Fitting an antibody to an Lrp/AsnC ligand-binding domain

A protein surface rich in lysine poses a chemical problem: each lysine ends in a charge that needs water or a polar partner, yet its stem is hydrocarbon. This site, on an Lrp/AsnC ligand binding domain-containing protein from a Chloroflexota bacterium, mixes lysines with small nonpolar residues across helices, loops and a strand. The binder is an antibody Fv. All structures and binding effects here are predictions; none are measured.

Target: MATKAYVLLTTEPAKTKAIIAKMTKVPGVREANEVLGPYDVVLELEIERLEEMTDILRKSIRPVDGVLSTLTCVTMKPV

Starting design: VH: EVQLQQSGPELVKPGASVKISCKASGYFSYSYEHNWVKQSHGKSLEWIGNIQQKDDYISYNQKFKGKATLTVDKSSTTAYMELRSLTSEDSAVYYCTRWDGKSGNTFYWGQGTTLTVSS VL: DIVMTQSHKFMSTSVGDRVSITCKASQDVILYYAWYQQKPGQSPKLLIYSTTKLHTGVPDRFTGSGSGTDFTFTISSVQAEDLAVYYCQQYFTDTHTFGGGTKLEIK

This is the structural model for those sequences.
Amino acid sequence: MATKAYVLLTTEPAKTKAIIAKMTKVPGVREANEVLGPYDVVLELEIERLEEMTDILRKSIRPVDGVLSTLTCVTMKPV
Amino acid sequence: EVQLQQSGPELVKPGASVKISCKASGYFSYSYEHNWVKQSHGKSLEWIGNIQQKDDYISYNQKFKGKATLTVDKSSTTAYMELRSLTSEDSAVYYCTRWDGKSGNTFYWGQGTTLTVSS
Amino acid sequence: DIVMTQSHKFMSTSVGDRVSITCKASQDVILYYAWYQQKPGQSPKLLIYSTTKLHTGVPDRFTGSGSGTDFTFTISSVQAEDLAVYYCQQYFTDTHTFGGGTKLEIK
């Protein structure tokens, strides 16, 4: 079963929708939503292995023009 | 299983317009990207543009701005492409595609719509 | 626009052979890169996206690799049903672009 994670993005305001369009094709990304608050976009990811997260962030998310910062939240397993 | 069904072949005169439809059937998730691709006989694929159903965000290949107009009817999950001011250079097979990240990053192609522009 | 160049328009091979098709992008496309197969009379089908990820249901004899601007699609053991035209595509920029295609012929 996959590991579920959320990646919160801050983006350049004019580029948010273009960034969302790119993020929907990143491996493991199940949803990309524009949000109100201190972040601009929330990505929902399901990945097979947690170690894949570093590659996804470094190679597919952070290099995209207009992505200013990322914050990764990996879900905890229920008790 | 999701399948994309495109409208049937069109034979039209130069100067006319045509609207090609692309309808998803089967079950599906909530966030879709629809792409349109042109393939002239014996030639490579050309990307025309995409439309994000959720956000109504549209991106066009510059070559097709003014030629193509993309729309989506969210209630029927049907994407449309209108081609205007048709010439013989517009004769091609046109494909729609659909990306669905929610359903495990699944990508679908329609069967194609043949457009023939002839006097 | 980013130009995608497939250096070979045609390639001949035999069943069981290993074959590789190359594609060059005119600019770095990160990992926003895909390979498609189009069999005669059919719509194209996605084989590989994000440079190395197999699309659902694609056999593992198909692989993708590459870095920078140089990308490779490989069939490890060609089968008769692999007769097709293979296209590379970048989808990094707002205008997505395809390569010219490589037709794989099987002896």

Numbering runs sequentially along each chain. Antibody residues carry the label VH or VL, and unlabelled residues belong to the target. Each round modifies the current lead, initially the starting design, and is compared with it.

Round 1 combines VH K54T, VL L31W and VL Y32R. The variant's predicted affinity decreases sharply. In the lead, VH K54 hydrogen-bonds to N33 and the A32 backbone, VL L31 rests on K59, and VL Y32 lies against K22, V26, S60 and V64. The variant has no reliable pose, and no single substitution can be blamed.

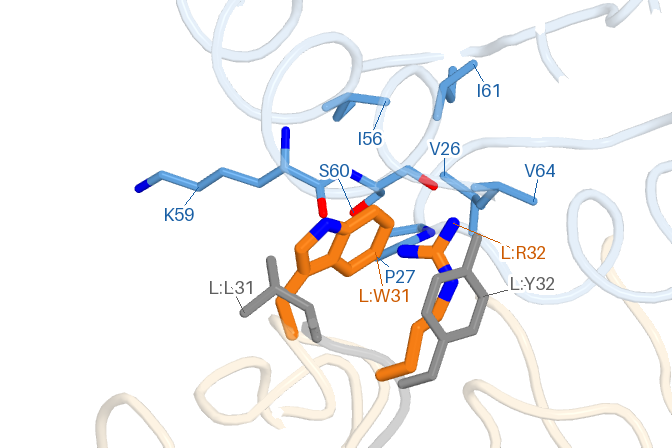
VL Y32R and L31W are overlaid on the lead's pose near V26, K59 and S60, with old side chains gray, new ones orange and target residues blue. The close-ups each come from a single predicted structure, whose polar contacts are dashed; a bond that most other predictions lack is treated as absent in the text.

Round 2 tries VL Y32W, Y49I and S50T. The bottom line is poorer predicted binding. Tryptophan keeps an aromatic ring but lacks the hydroxyl with which VL Y32 can hydrogen-bond to the S60 backbone. The other substitutions put branched side chains where VL Y49 and S50 meet P27. The pose is uncertain, so these explanations remain tentative.

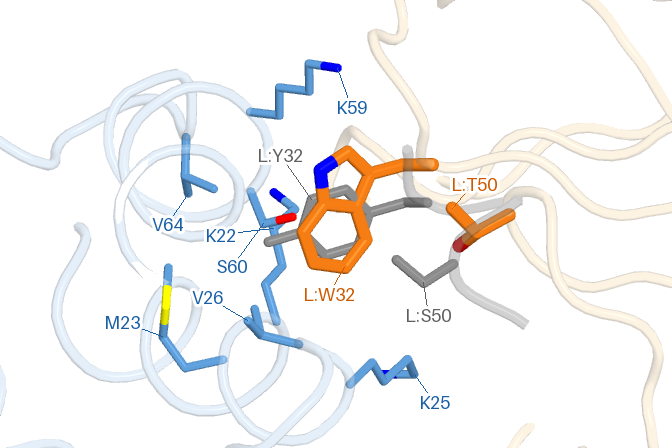
VL Y32W and S50T are shown near K22, V26, S60 and V64.

In round 3, VH Y57F has essentially no effect on computed binding. The CDR-H2 ring still covers K17 and A18, although it loses A21, and VH N105 loses its hydrogen bond to the V29 backbone. The hydroxyl appears dispensable, but the lead keeps its tyrosine.

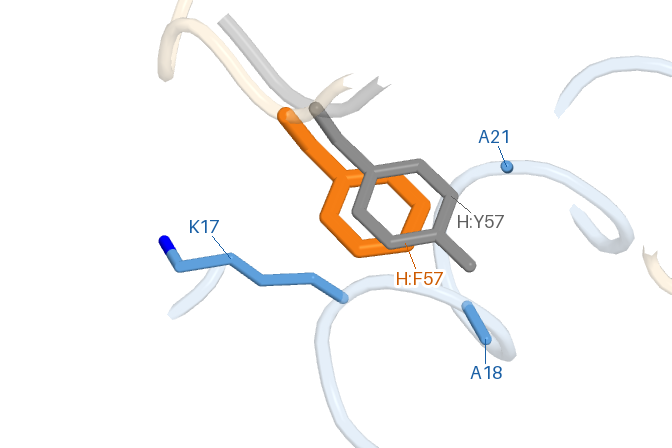
VH Y57F is shown with K17, A18 and A21.

In round 4, VL Y91F seems to leave predicted affinity intact. Either ring lies against K25. Elsewhere, VH F107 gains contact with K25 and VL I30 with K59, while CDR-H3 loses hydrogen bonds to V29 and R30. These shifts may cancel, and the lead is unchanged.

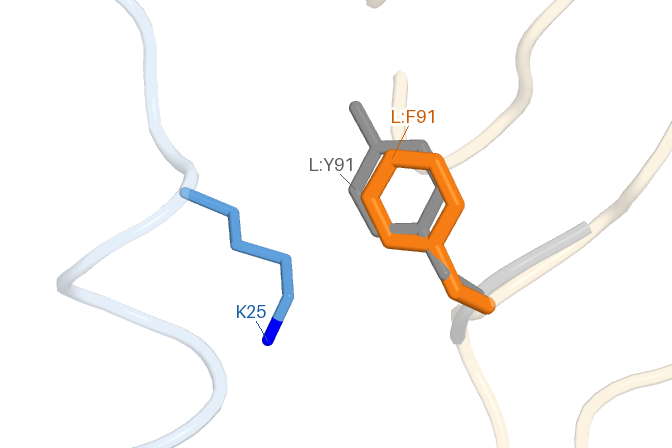
VL Y91F is shown with K25.

Round 5 introduces VL I30P, Y32R and K53R. Modelled affinity falls steeply. The original residues at VL 30 and 53 touch P63 and P27, respectively. Proline could constrain CDR-L1, and arginine at VL 32 brings positive charge toward K22, but without a dependable pose neither idea can be confirmed.

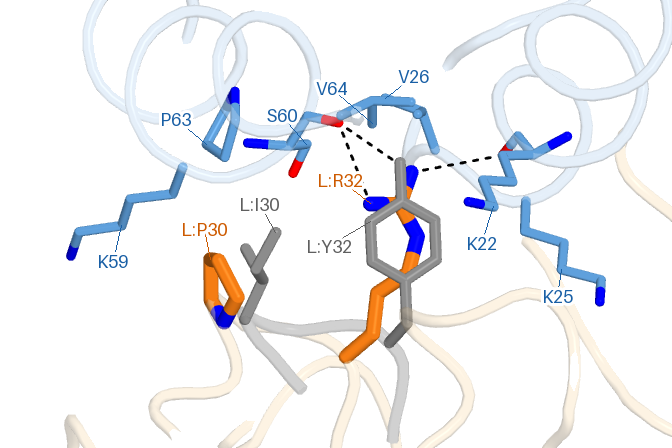
VL Y32R and I30P are shown near K22, S60, P63 and V64.

Round 6 tests VL Y32D alone. The result is much poorer predicted binding. No convincing pose emerges, and here one substitution is responsible. Aspartate might seem a good partner for K22, but it is short and costly to bury. The tyrosine probably matters because it both covers V26 and V64 and reaches the S60 backbone.

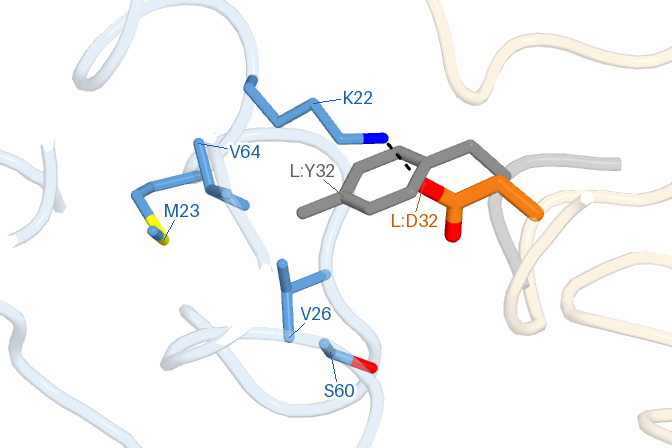
VL Y32D is shown with K22, V26, S60 and V64.

In round 7, VH Y30S, VL L31E and VL S50R together greatly weaken computed binding. VH Y30 has no persistent contact to lose. The VL substitutions put charges where leucine meets K59 and a small serine meets P27. Burying those charges may be costly, though the variant cannot be placed with confidence.

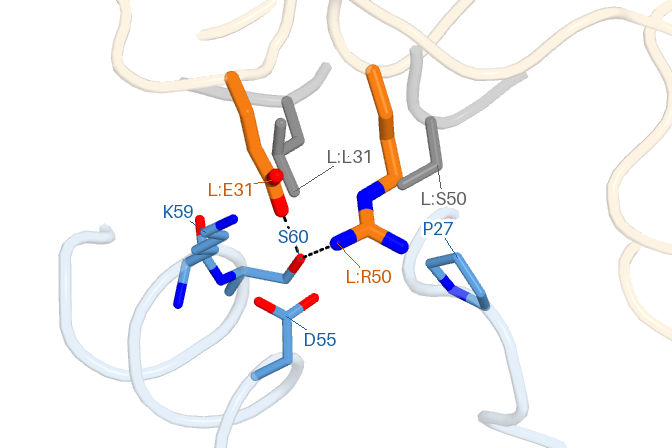
VL S50R and L31E are shown near P27, D55, K59 and S60.

Round 8 combines VH Y57D, VL S50L and VL Y91D, which seem to diminish predicted affinity severely. The pose is again unresolved. Both tyrosines tolerate phenylalanine, whereas aspartate removes the rings lying on the K17–A21 stretch and on K25. That suggests the rings matter, but leucine crowding P27 could also contribute.

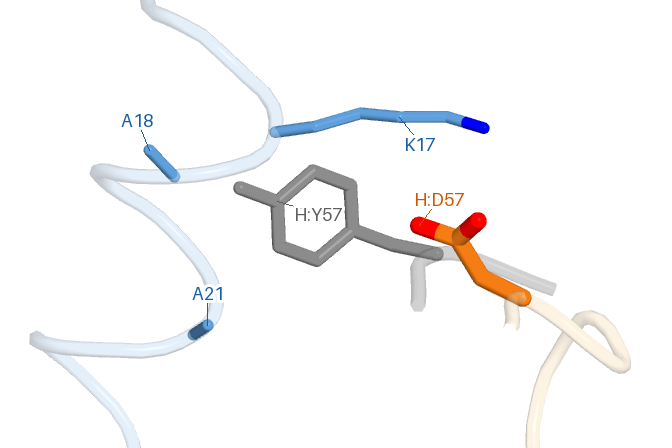
VH Y57D is shown with K17, A18 and A21.

Round 9 makes the single substitution VL F92L. The variant's predicted affinity increases. With phenylalanine, this CDR-L3 position hydrogen-bonds to K22 through its backbone; leucine instead nestles against that lysine. Its smaller, flexible side chain plausibly fits the hydrocarbon stem better. Although VH K102 loses its packing against E31, the variant becomes the current lead.

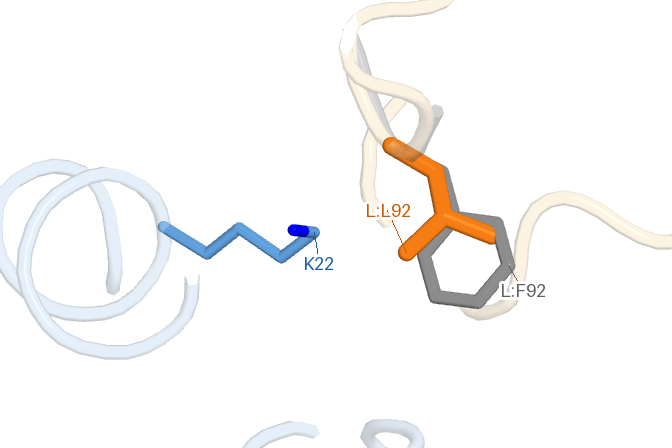
VL F92L is shown with K22.

Round 10 brings in VH G101F, VH S103Y and VL I30L. The net effect is improved predicted binding. Glycine at VH 101 only grazes the target, whereas phenylalanine spreads over T24, R30 and E31 and hydrogen-bonds to R30 through its backbone. VH 103 still makes no lasting contact, and VL 30 still touches P63 and V64. The new ring is the likeliest contributor, though it is not tested alone. All three substitutions are carried forward.

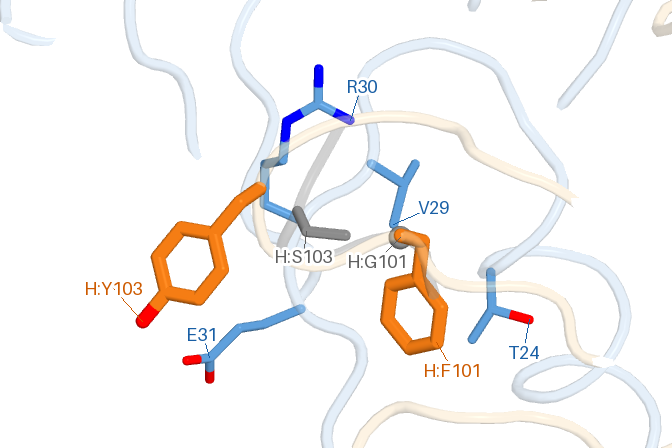
VH G101F and S103Y are shown near T24, V29, R30 and E31.

In round 11, VH W99H, VH N105V and VL Y32H markedly weaken modelled binding. In the lead, VH W99 lies on K25 and hydrogen-bonds to the T24 backbone, while VH N105 hydrogen-bonds to R30. Valine's side chain cannot form such a bond, and each histidine offers less surface than the ring it replaces. With no trustworthy pose, these costs cannot be separated.

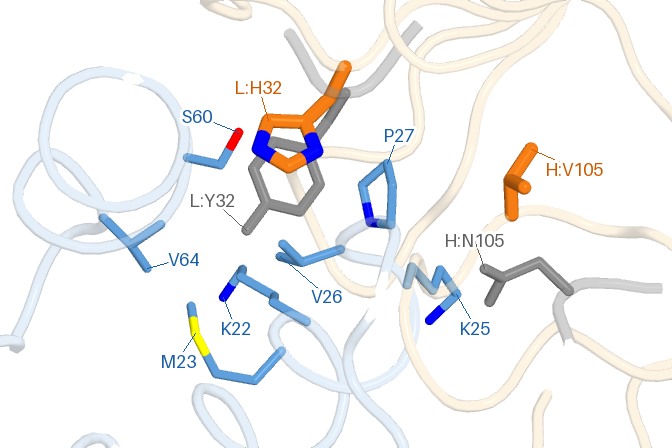
VL Y32H and VH N105V are overlaid on the lead's pose near K22, P27, S60 and V64.

Round 12 tries VH W99F, VL L31F and VL L92S, which appear to reduce predicted affinity greatly. Phenylalanine lacks tryptophan's NH donor for T24, VL 31 becomes bulkier beside K59, and serine gives up leucine's nonpolar surface against K22. Any of these could explain why the model finds no firm pose.

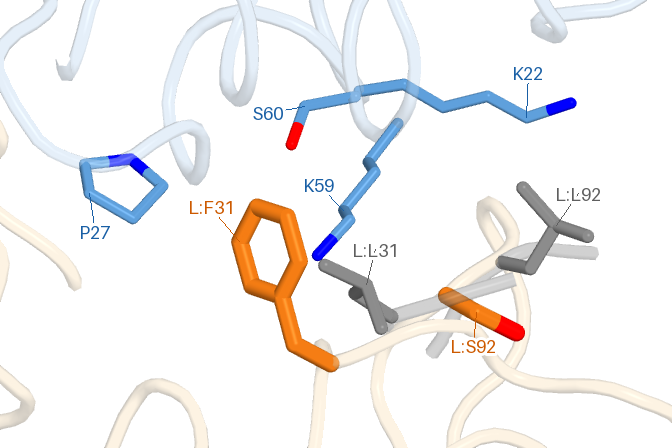
VL L31F and L92S are shown near K22, P27, K59 and S60.

Round 13 combines VH W99Y, VL S50L and VL K53W. Computed affinity drops heavily, and the pose is indeterminate. Tyrosine can donate a hydrogen bond, but from a different position than tryptophan, and both VL substitutions add bulk near P27. Every replacement of VH W99 so far has companions, so its importance remains an inference.

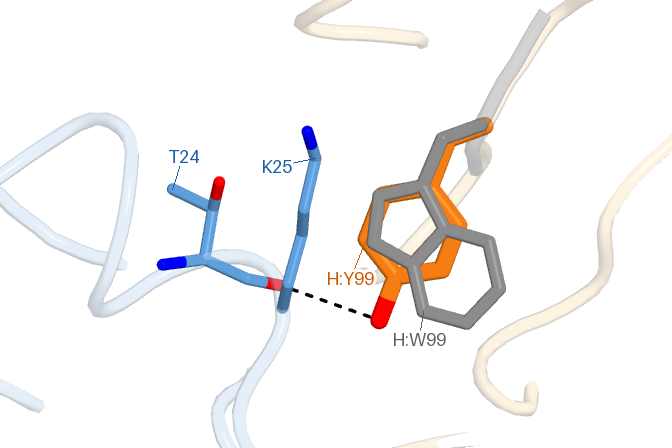
VH W99Y is shown with T24 and K25.

Round 14 tests VH E33P. The bottom line is far poorer predicted binding. Glutamate in CDR-H1 forms a salt bridge with K25, whereas proline merely brushes T24. New hydrogen bonds link VH D55 to K17 and VL H96 to K25, but VH Q52, F101 and K102 lose interactions with A21, R30 and E31, respectively. Removing the charge partner and restricting the backbone probably unsettles the wider interface.

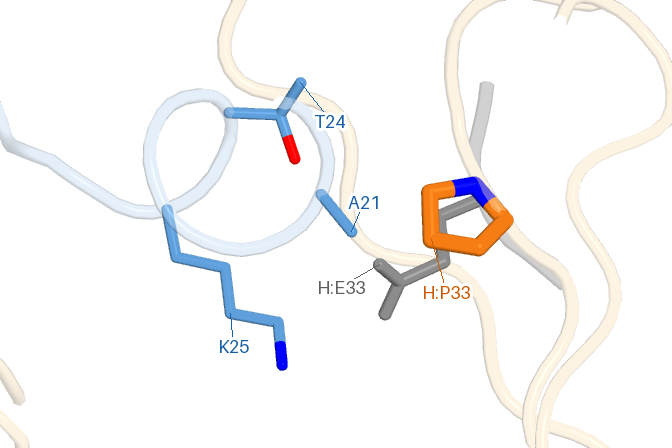
VH E33P is shown with A21, T24 and K25.

In round 15, VH E33D, VH Y103L and VL H96R strongly weaken predicted binding. Aspartate preserves the K25 salt bridge, and VH 103 stays out of steady contact. At VL 96, however, a histidine that scarcely reaches K25 gives way to a positive charge close beside it. Repulsion is the most plausible cause, although the shorter acid may also contribute.

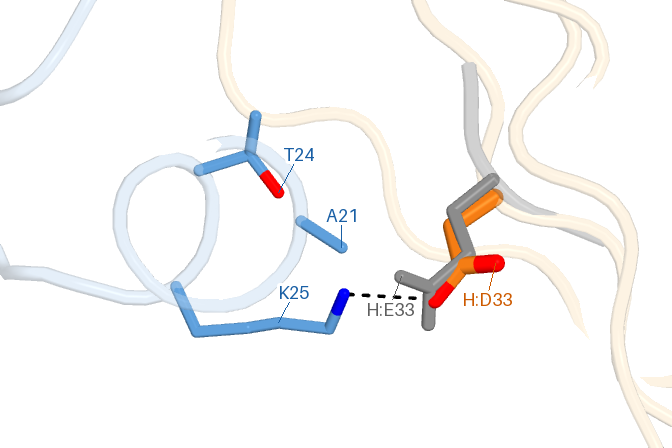
VH E33D is shown with A21, T24 and K25.

Round 16 combines VH D55Y, VL Y33F and VL T93N, which seem to enhance predicted affinity. VH 55 trades a salt bridge with K17 for a ring that covers I20, T24 and A32 and hydrogen-bonds to the A32 backbone. VH K54 exchanges its bonds to A32 and N33 for a salt bridge with E31, and VH Q52 gains hydrogen bonds to T24 and the A21 backbone. Neither VL position makes steady contact before or after, so the tyrosine is the probable, though unisolated, source of the gain. All three are retained.

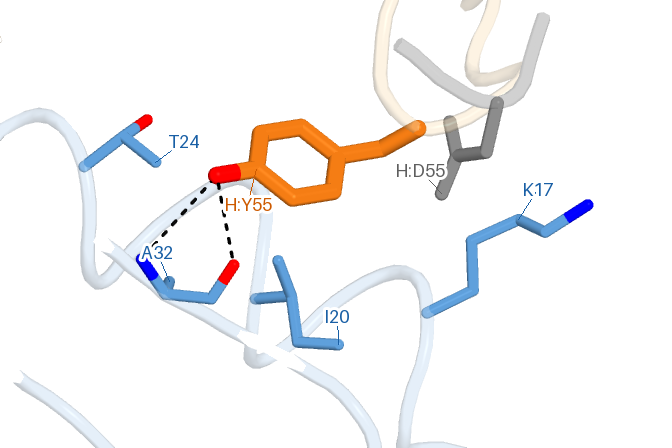
VH D55Y is shown with K17, I20, T24 and A32.

This variant is the best overall, with a confidently modelled interface and far better predicted binding than the start. It carries VH D55Y, G101F and S103Y, and VL I30L, Y33F, F92L and T93N.

Final design: VH: EVQLQQSGPELVKPGASVKISCKASGYFSYSYEHNWVKQSHGKSLEWIGNIQQKYDYISYNQKFKGKATLTVDKSSTTAYMELRSLTSEDSAVYYCTRWDFKYGNTFYWGQGTTLTVSS VL: DIVMTQSHKFMSTSVGDRVSITCKASQDVLLYFAWYQQKPGQSPKLLIYSTTKLHTGVPDRFTGSGSGTDFTFTISSVQAEDLAVYYCQQYLNDTHTFGGGTKLEIK

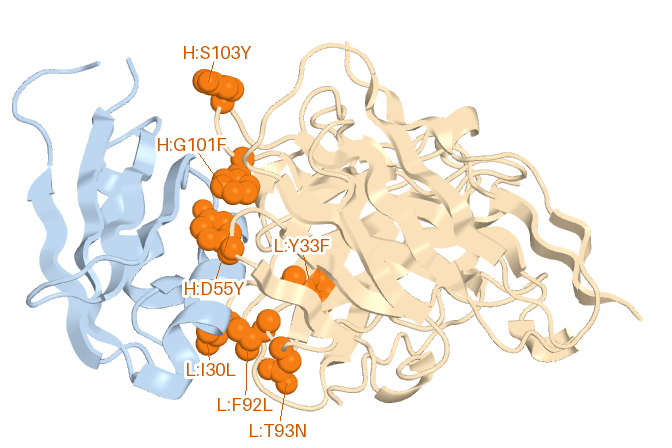
The final complex shows the target in pale blue, the binder in pale orange and side chains that differ from the start as orange spheres.

The predictions favor a binder that addresses both parts of the target's lysines. In the final model, acids at VH 33, VH 56 and VL 94 pair with K25, K17 and K22, while VH W99, VL Y91, VH Y57 and VL L92 lie along the same lysines. Phenylalanine serves about as well as tyrosine at VH 57 or VL 91. The clearest single-position preferences are tyrosine over aspartate at VL 32, glutamate over proline at VH 33, and leucine over phenylalanine at VL 92.

Evidence from combined substitutions also favors aromatic rings at VH 55 and 101, covering the surface around T24, with VH K54 and K102 pairing with E31. The predictions argue against positive charge beside K25 and, more tentatively, against extra bulk near P27 or replacing VH W99. Above all, they discourage swapping a well-seated ring for a charge simply because a lysine is nearby.